The target is a GNAT family N-acetyltransferase from Eubacteriales.

Target sequence: MEKYRKDALNMGIVIRRAEQEDQSELQRLLKYIAALHHAGRPDIFRSGSSKYDAAQLAEILQDERKPVFVAADETRHVFGYAFCIVRESGGDALLNSRRILYVDDLCVEEQSRGRGLGRALLEEVKKHALFLGAQSVELNVWNFNQSAVSFYEHLGFSVQKSILELPLNPSL

Starting nanobody, numbered sequentially along the chain: QVQLQESGGGLVQAGGSLRLSCAASGNIDVNSDMGWYRQAPGKEREFVAAITGKGGTYYADSVKGRFTISRDNAKNTVYLQMNSLKPEDTAVYYCASSYLRYWGQGTQVTVSS

Folding the sequences together gives this model.
Amino acid sequence: MEKYRKDALNMGIVIRRAEQEDQSELQRLLKYIAALHHAGRPDIFRSGSSKYDAAQLAEILQDERKPVFVAADETRHVFGYAFCIVRESGGDALLNSRRILYVDDLCVEEQSRGRGLGRALLEEVKKHALFLGAQSVELNVWNFNQSAVSFYEHLGFSVQKSILELPLNPSL
Amino acid sequence: QVQLQESGGGLVQAGGSLRLSCAASGNIDVNSDMGWYRQAPGKEREFVAAITGKGGTYYADSVKGRFTISRDNAKNTVYLQMNSLKPEDTAVYYCASSYLRYWGQGTQVTVSS
């Protein structure tokens, strides 16, 4: 249940809520994941960018509806993160009301992979979701990132729905 | 180490009100996020309400508009005001903190028709 969180602690790594002082380390990893996405789909993702500027990240870190979790040591080196969003949906004629915890972005530093930190972060996300009375933890994963797809499958995620693409050539 | 003690349960008629208290002691920093959960006989424990360290609140659909969670940080105490009680609210009510790592012993709420 809490195996990976305890394993991280044995390595001097704490799974905790992100703080404003974590911004520079968060930006470093956001740029890393943005580069990964650009490499996978350069037609969709810009090169040389980050998902959030400094003001946007500061706002997210103050927003209780957008919890951010980090794997960090006592020096504030951030080994990984999970950006989450609390979503309330449904409650109309068609859909039941649902509360979910959506994982908008999850990243583990390349040098730190294979140490269970992604699992430790998701353990904390699941605990937070249960604390809020959420019915599920949900995410989108880009198909080009097969290691992420495998990671989530091994953690028990199943496909809820798919977005299918028919590429078109505008010069024809 | 955190200790949680619930109080305020009892027997009440349908339509009545009760106020539950959860007093926290020990390492208070781990108690910033707290919630109420309940378990009726033969059923699984279910979410009732949660309050974050910054005061954000969440409720199960079944209790929205009837129950109010609040906190008094000076007393390290979280409250659950339960109004318009129904027989289906009958359960043992537990408080929990630190992402459900610490739990109280529970307090019985019985709502008679």
């Amino acid at each position: 249940m809490e195996k990976y969180r305890k394993d991280a602690l044995n390595m001097g790594i704490v799974i905790r809520r992100a703080e404003q002082e974590d911004q520079s380390e968060l930006q470093r990893l956001l740029k890393y994941i943005a580069a990964l996405h650009h490499a996978g789909r350069p037609d969709i993702f810009r090169s040389g960018s980050s998902k959030y500027d400094a003001a946007q990240l500061a706002e997210i870190l103050q927003d209780e509806r957008k919890p951010v979790f980090v794997a960090a040591d006592e020096t504030r080196h951030v080994f990984g993160y999970a950006f989450c969003i609390v979503r309330e949906s449904g409650g109309d004629a068609l859909l039941n009301s649902r509360r979910i915890l959506y994982v908008d972005d999850l990243c583990v530093e390349e040098q730190s992979r294979g140490r269970g930190l992604g699992r430790a972060l998701l353990e904390e996300v699941k605990k937070h979701a249960l604390f809020l009375g959420a019915q599920s933890v949900e995410l989108n994963v880009w198909n080009f990132n097969q290691s992420a797809v495998s990671f989530y499958e091994h953690l028990g995620f199943s496909v809820q729905k798919s977005i299918l693409e028919l590429p078109l050539n505008p010069s024809l | 180490q955190v200790q949680l003690q619930e109080s305020g349960g009892g027997l009440v008629q349908a339509g009545g009100s009760l106020r539950l208290s959860c007093a926290a002691s020990g390492n208070i920093d781990v108690n910033s996020d707290m919630g109420w959960y309940r378990q009726a006989p033969g059923k699984e424990r279910e979410f009732v309400a949660a309050i974050t360290g910054k005061g954000g609140t969440y409720y199960a659909d079944s209790v929205k508009g009837r129950f109010t969670i609040s906190r008094d940080n000076a007393k390290n105490t979280v409250y659950l005001q339960m109004n318009s009680l129904k027989p289906e609210d009958t359960a043992v009510y537990y408080c929990a903190s630190s992402y459900l790592r610490y739990w109280g012993q529970g307090t019985q709420v019985t709502v008679s028709s």

All structures and binding outcomes here come from computational prediction, and none has been measured in an assay.

Round 1 makes the nanobody changes T52L and S98E. Thr52, in CDR2, hydrogen-bonds to target Glu64 and rests against Phe131, while Ser98, in CDR3, has no lasting contact. The pair is favored by the calculation and becomes the parent sequence. Leu52 gives up the hydrogen bond but lies against Glu64, Phe131 and Leu132, and Glu98 makes no persistent contact in this model. Better coverage of the hydrophobic Phe131–Leu132 patch is a plausible reason, though neither change is tested alone.

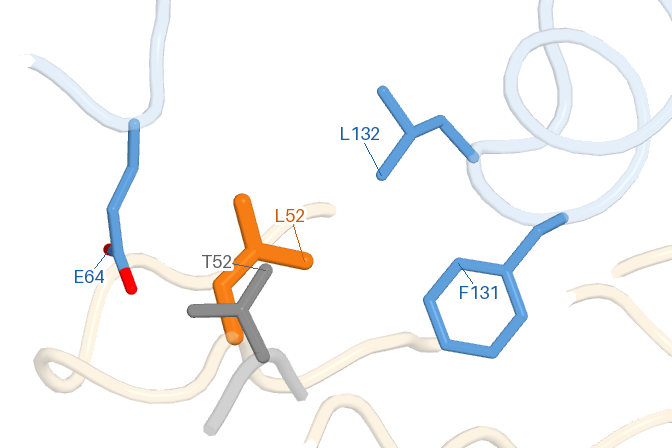
T52L with target Glu64, Phe131 and Leu132; close-ups show the old side chain in gray, the new in orange and target residues in blue. Only one of the repeated predictions is pictured each time, with dashes for its possible hydrogen bonds; the description keeps to bonds found in a majority of the models.

Round 2 combines D33N and Y58F. In CDR1, Asp33 touches target Phe131 near the like-charged Glu64; in CDR2, Tyr58 lies against Val86, Arg99 and Leu132. These changes are predicted to stabilize the complex and are carried forward. Asn33 keeps the Phe131 contact without the negative charge, and Phe58 keeps the tyrosine's partners and also meets Arg65. Relief of repulsion and a more hydrophobic ring could both contribute.

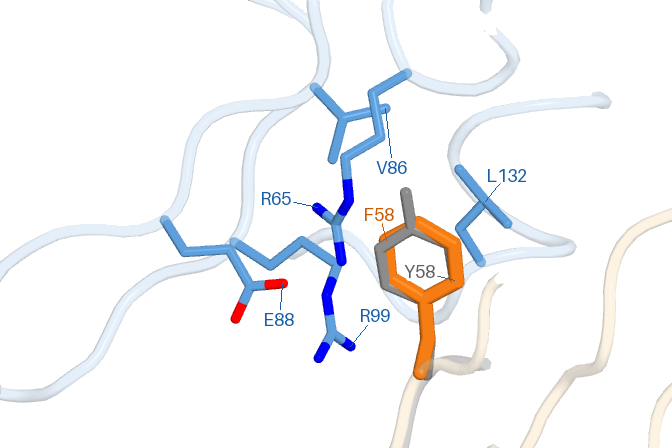
Y58F with target Arg65, Val86, Glu88, Arg99 and Leu132.

Round 3 tries N33I, G35I and E98Q. Asn33 contacts target Phe131, and Gly35, also in CDR1, grazes it. In the current parent's model, Glu98 hydrogen-bonds to His128 and lies against both His128 and Phe131. The calculation strongly disfavors the variant, which cannot be placed reliably on the target. Branched isoleucines might crowd Phe131, but there are no dependable contacts to confirm this.

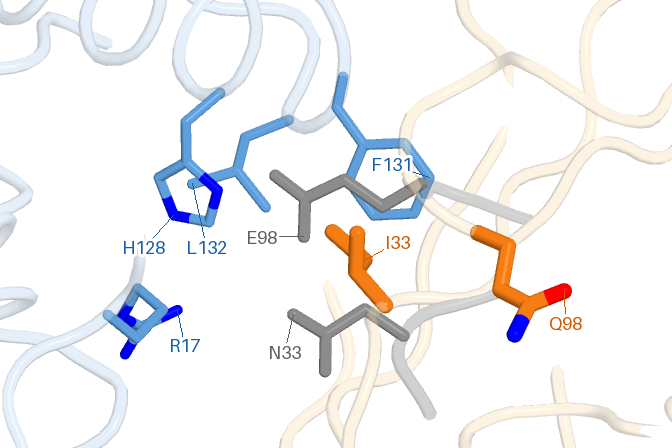
N33I and E98Q laid onto the parent's pose, with target Arg17, His128, Phe131 and Leu132.

Round 4 introduces G56T in CDR2 and Y99D and R101D in CDR3. The Gly56 backbone hydrogen-bonds to target Glu64, and Tyr99 has no consistent partner. Arg101 forms a salt bridge with Glu2 but sits near the positive Arg5 and Lys6. Favored by the calculation, this variant becomes the parent sequence. Thr56 keeps the backbone bond, adds a side-chain bond to Glu64 and nestles against Glu64 and Arg65. Asp99 forms a salt bridge with Lys127, while Asp101 makes no lasting contact. The backbones of nanobody Thr57 and Glu98 also gain bonds to Arg65 and Lys127, respectively. Added hydrogen bonding and better charge matching probably share the benefit.

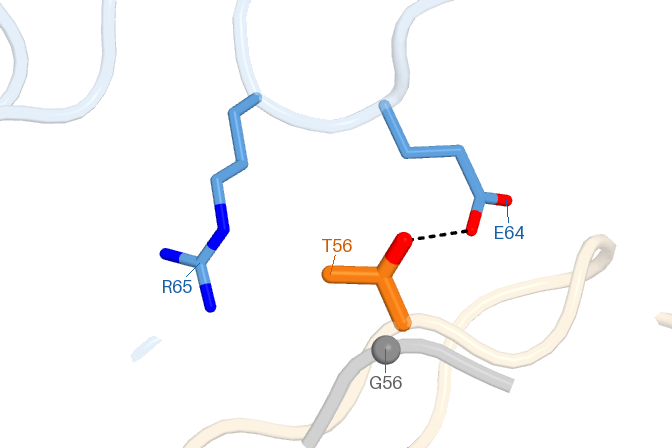
G56T with target Glu64 and Arg65.

Round 5 pairs G55A with E98D. The backbone of Gly55, in CDR2, bonds to target Glu64, while Glu98 bonds to Lys127 and His128 and touches Phe131. The pair is predicted to destabilize the complex, so the parent sequence stays. Ala55 loses its contact, nanobody Gly53 and Lys54 lose their backbone bonds to Glu64, and Asp98 retains only Phe131. The loop may need glycine's flexibility, and aspartate may be too short to reach His128.

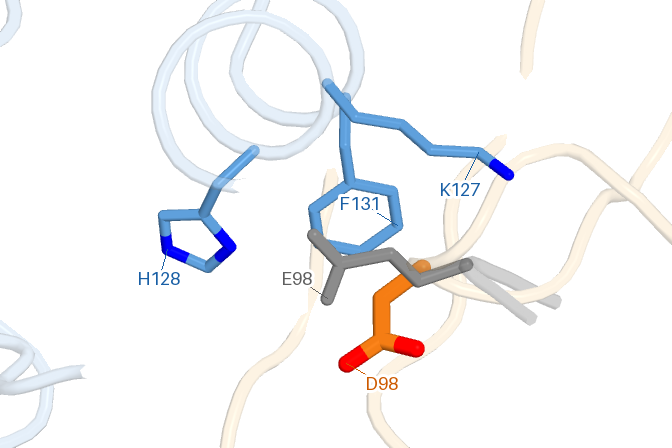
E98D with target Lys127, His128 and Phe131.

Round 6 tests G53S and E98Y. Gly53, in CDR2, makes a backbone bond to target Glu64, and Glu98 sits against the helix bearing Lys127, His128 and Phe131. The calculation is essentially indifferent, and the parent sequence is retained. Ser53 adds a side-chain bond to Glu64, while Tyr98 bonds to Glu124 and His128 and lies along Lys127, His128 and Phe131. These gains may be offset elsewhere, as nanobody Tyr37 stops packing against Phe131 and Leu52 leaves Leu132.

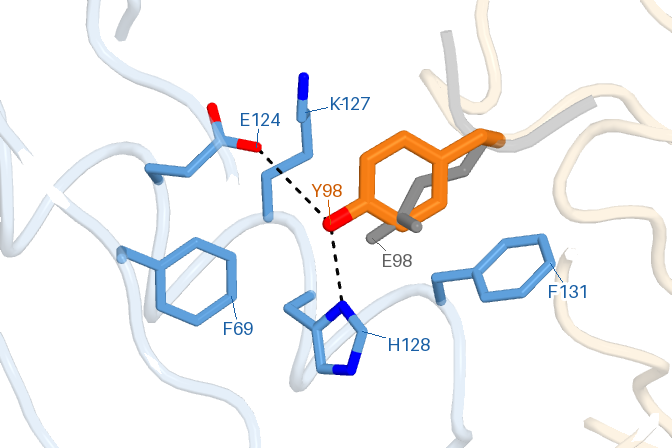
E98Y with target Phe69, Glu124, Lys127, His128 and Phe131.

Round 7 makes L52M and G53L. Leu52 now rests on target Glu64 and Leu132, beside the backbone bond from Gly53 to Glu64. Predicted stability is about the same, and neither change is adopted. Met52 covers Glu64, Phe131 and Leu132, and Leu53 preserves the backbone bond. Flexible, nonpolar methionine appears to stand in for leucine, while position 53 seems to work mainly through its main chain.

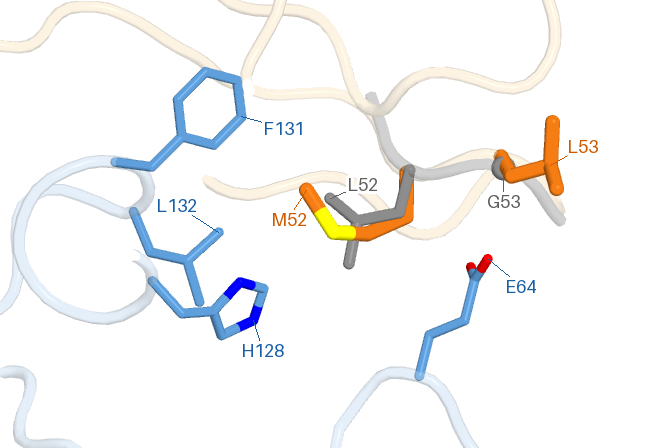
L52M and G53L with target Glu64, His128, Phe131 and Leu132.

Round 8 brings together N33A, K54H and T56L. Asn33 touches target Phe131. In CDR2, Lys54 and Thr56 both lie against Glu64 and bond to it through their backbones, and Thr56 also uses its hydroxyl. The set is disfavored by the calculation and is dropped. Ala33 still meets Phe131 and His54 adds a bond to Glu64, but Leu56 cannot replace the hydroxyl. Nanobody Gly55 loses its bond to Glu64, and Thr57 and Phe58 lose Arg65, suggesting a loosened CDR2.

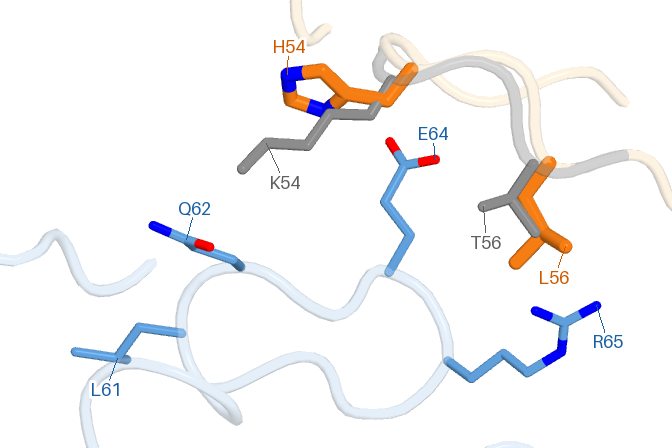
T56L and K54H with target Leu61, Gln62, Glu64 and Arg65.

Round 9 places A50F in CDR2 and S97M in CDR3. Ala50 rests on target Phe131, which Ser97 only brushes. The prediction is a large destabilization, leaving the parent sequence in place. Both new residues keep similar contacts, but nanobody Asn33 loses Phe131, Leu52 loses Leu132 and Thr57 loses its bond to Arg65. The extra bulk probably pushes neighboring residues off the target.

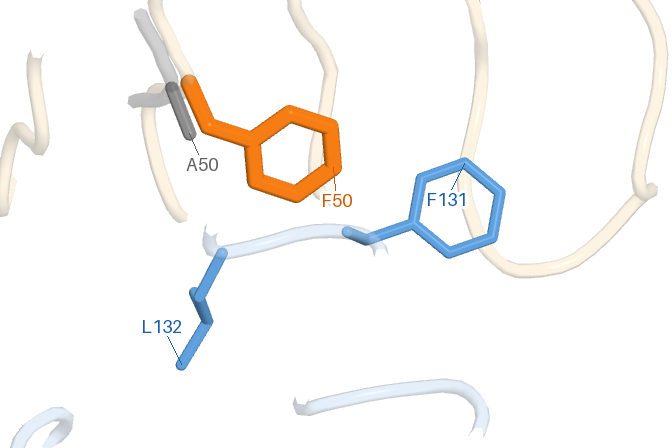
A50F with target Phe131 and Leu132.

Round 10 applies L52F, T56D and Y59V, all in CDR2. Leu52 touches target Glu64 and Leu132, Thr56 bonds to Glu64 and touches Arg65, and the Tyr59 backbone bonds to Arg99. The calculation disfavors the combination, and it is set aside. Phe52 extends to His128 and Phe131, and Val59 keeps the backbone bond. Asp56, however, loses the side-chain bond and brings a negative charge close to Glu64. This repulsion may contribute, along with the loss of contact between nanobody Ala50 and Phe131.

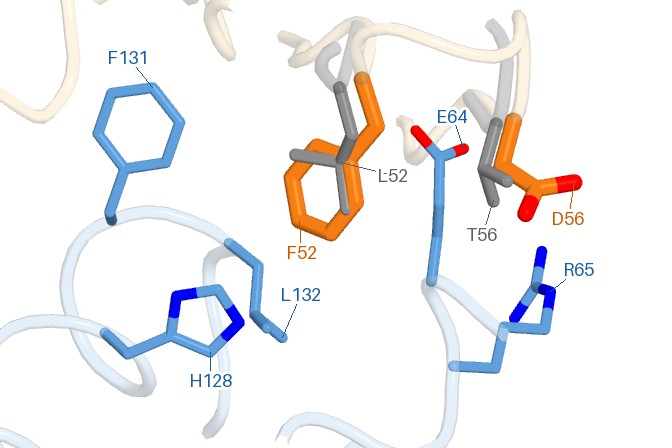
L52F and T56D with target Glu64, Arg65, His128, Phe131 and Leu132.

Round 11 tries L52S and G53N, altering the leucine against target Glu64 and Leu132 and the glycine whose backbone bonds to Glu64. Together they are predicted to destabilize the complex substantially and are not kept. Ser52 bonds to Glu64 but leaves Leu132, and Asn53 scarcely reaches Glu64. Nanobody Tyr37 loses Phe131, and Lys54 loses its backbone bond. A small polar residue at 52 likely cannot replace leucine's hydrophobic packing.

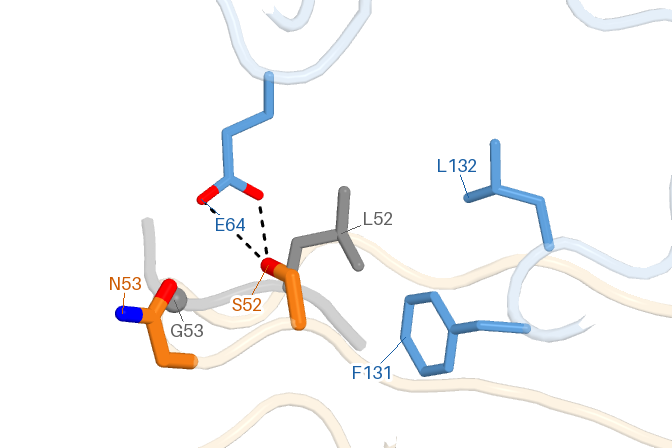
L52S and G53N with target Glu64, Phe131 and Leu132.

Round 12 combines A50Q, L52I and G55S. The original residues meet target Phe131, the Glu64–Leu132 surface and Glu64, respectively. This variant is heavily disfavored by the calculation and yields no trustworthy binding arrangement, so the parent sequence stands. The cause is unresolved, although enlarging Ala50 and replacing Gly55 each featured in an earlier disfavored variant.

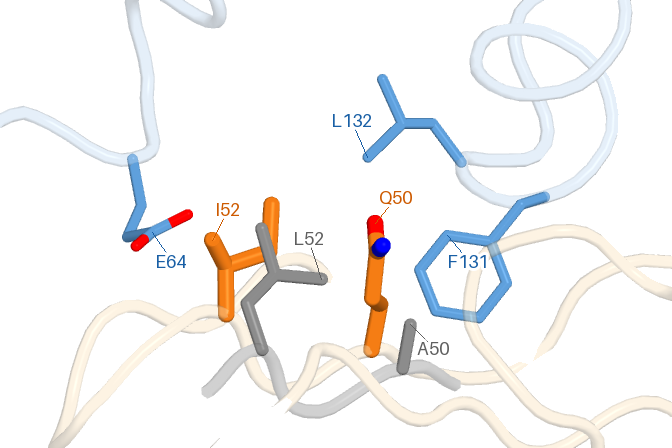
L52I and A50Q with target Glu64, Phe131 and Leu132.

Round 13 makes N33E, G35S and D99P. Asn33 and, marginally, Gly35 touch target Phe131, while Asp99 pairs with Lys127. A marked destabilization is predicted, and the changes are discarded. Glu33 gains a salt bridge to Arg17 but restores negative charge near Glu64, and Ser35 presses on Phe131. Pro99 touches Lys127 without a salt bridge. Nanobody Tyr37 loses Phe131 and Glu98 loses its backbone bond to Lys127, so both poorer charge matching and a shifted fit may be responsible.

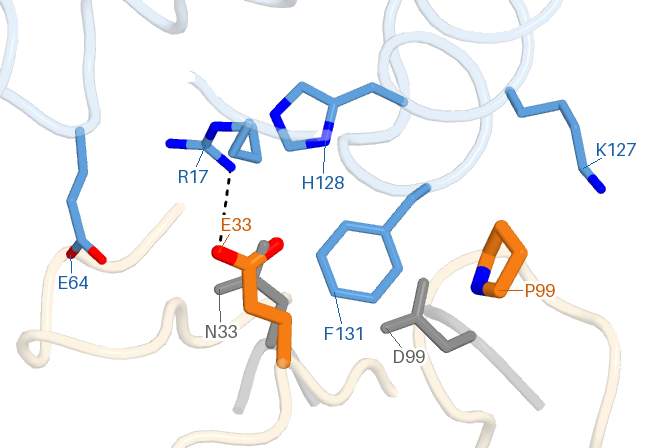
N33E and D99P with target Arg17, Glu64, Lys127, His128 and Phe131.

Round 14 tests G35Y and T56Y. Gly35 lies at the edge of target Phe131, and Thr56 sits against Glu64 and Arg65. The calculation strongly disfavors the pair, which is not adopted. The nanobody docks differently, with Tyr35 against target Ala55 and Glu59 and Tyr56 against Gln20 and Glu21. The original site probably lacks room for one or both rings.

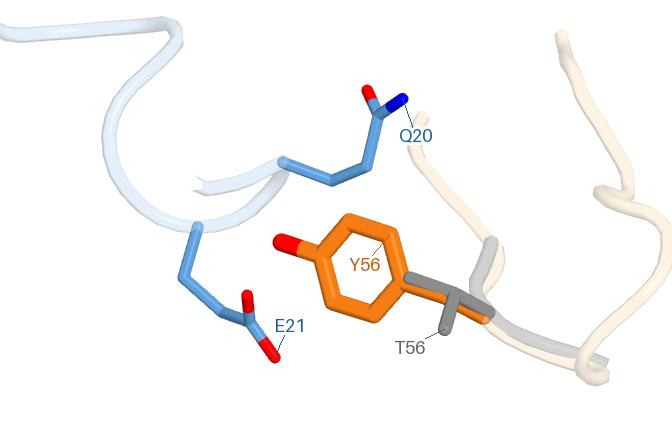
T56Y with target Gln20 and Glu21, with the old binder laid onto the new pose.

Round 15 pairs L52F with F58R. Leu52 contacts target Glu64 and Leu132, and Phe58 lies among Arg65, Val86, Arg99 and Leu132. The changes are predicted to destabilize the complex severely, and no reliable placement emerges. Phe52 was compatible with a bound model in round 10, so suspicion falls on Arg58, which would put a positive charge between target arginines.

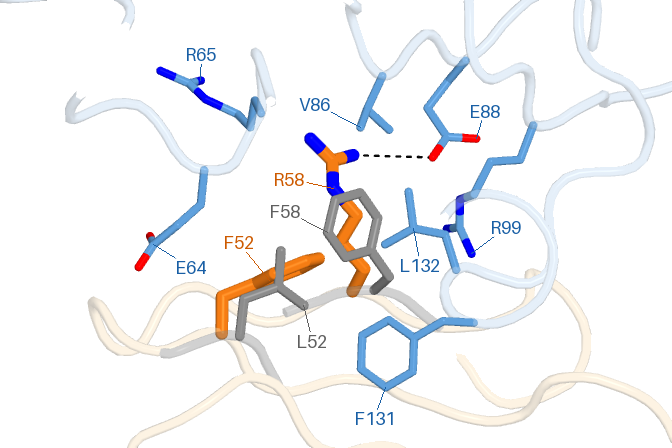
F58R and L52F with target Glu64, Arg65, Val86, Glu88, Arg99, Phe131 and Leu132.

The best design is the parent sequence from round 4, carrying D33N, T52L, G56T, Y58F, S98E, Y99D and R101D. The calculation favors it greatly over the start and models its interface with confidence.

Final sequence: QVQLQESGGGLVQAGGSLRLSCAASGNIDVNSNMGWYRQAPGKEREFVAAILGKGTTFYADSVKGRFTISRDNAKNTVYLQMNSLKPEDTAVYYCASEDLDYWGQGTQVTVSS

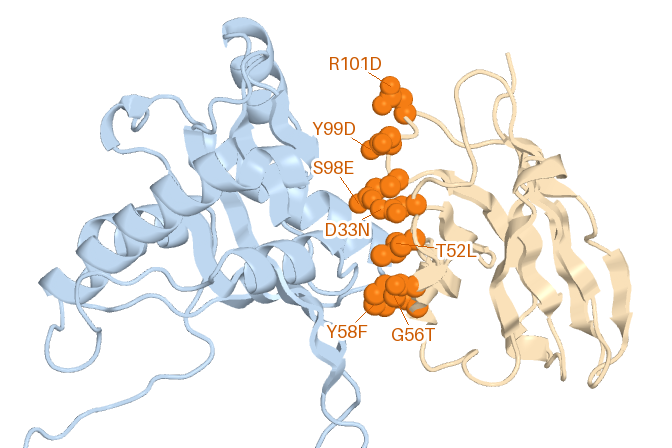
The final complex, with the target in pale blue, the nanobody in pale orange and side chains that differ from the start as orange spheres.

The predictions favor a binder that closely surrounds target Phe131 and Leu132. Framework Tyr37 and Phe47 cover this patch, alongside small residues at 35 and 50, leucine or methionine at 52, and phenylalanine at 58. Target Glu64 is best met by the backbone of nanobody residues 53–56, with glycine at 55, a threonine hydroxyl at 56 and a neutral residue at 33. Backbone bonds from 57 and 59 extend the interface to target Arg65 and Arg99. In CDR3, the models favor a side chain at 98 that can reach and bond to His128, such as glutamate or tyrosine, and aspartate at 99 opposite Lys127.

The predictions argue against larger residues at 35, 50 or 55, a small polar residue at 52, negative charge near Glu64 and positive charge at 58. Because every round makes several changes together, these single-position preferences remain inferences.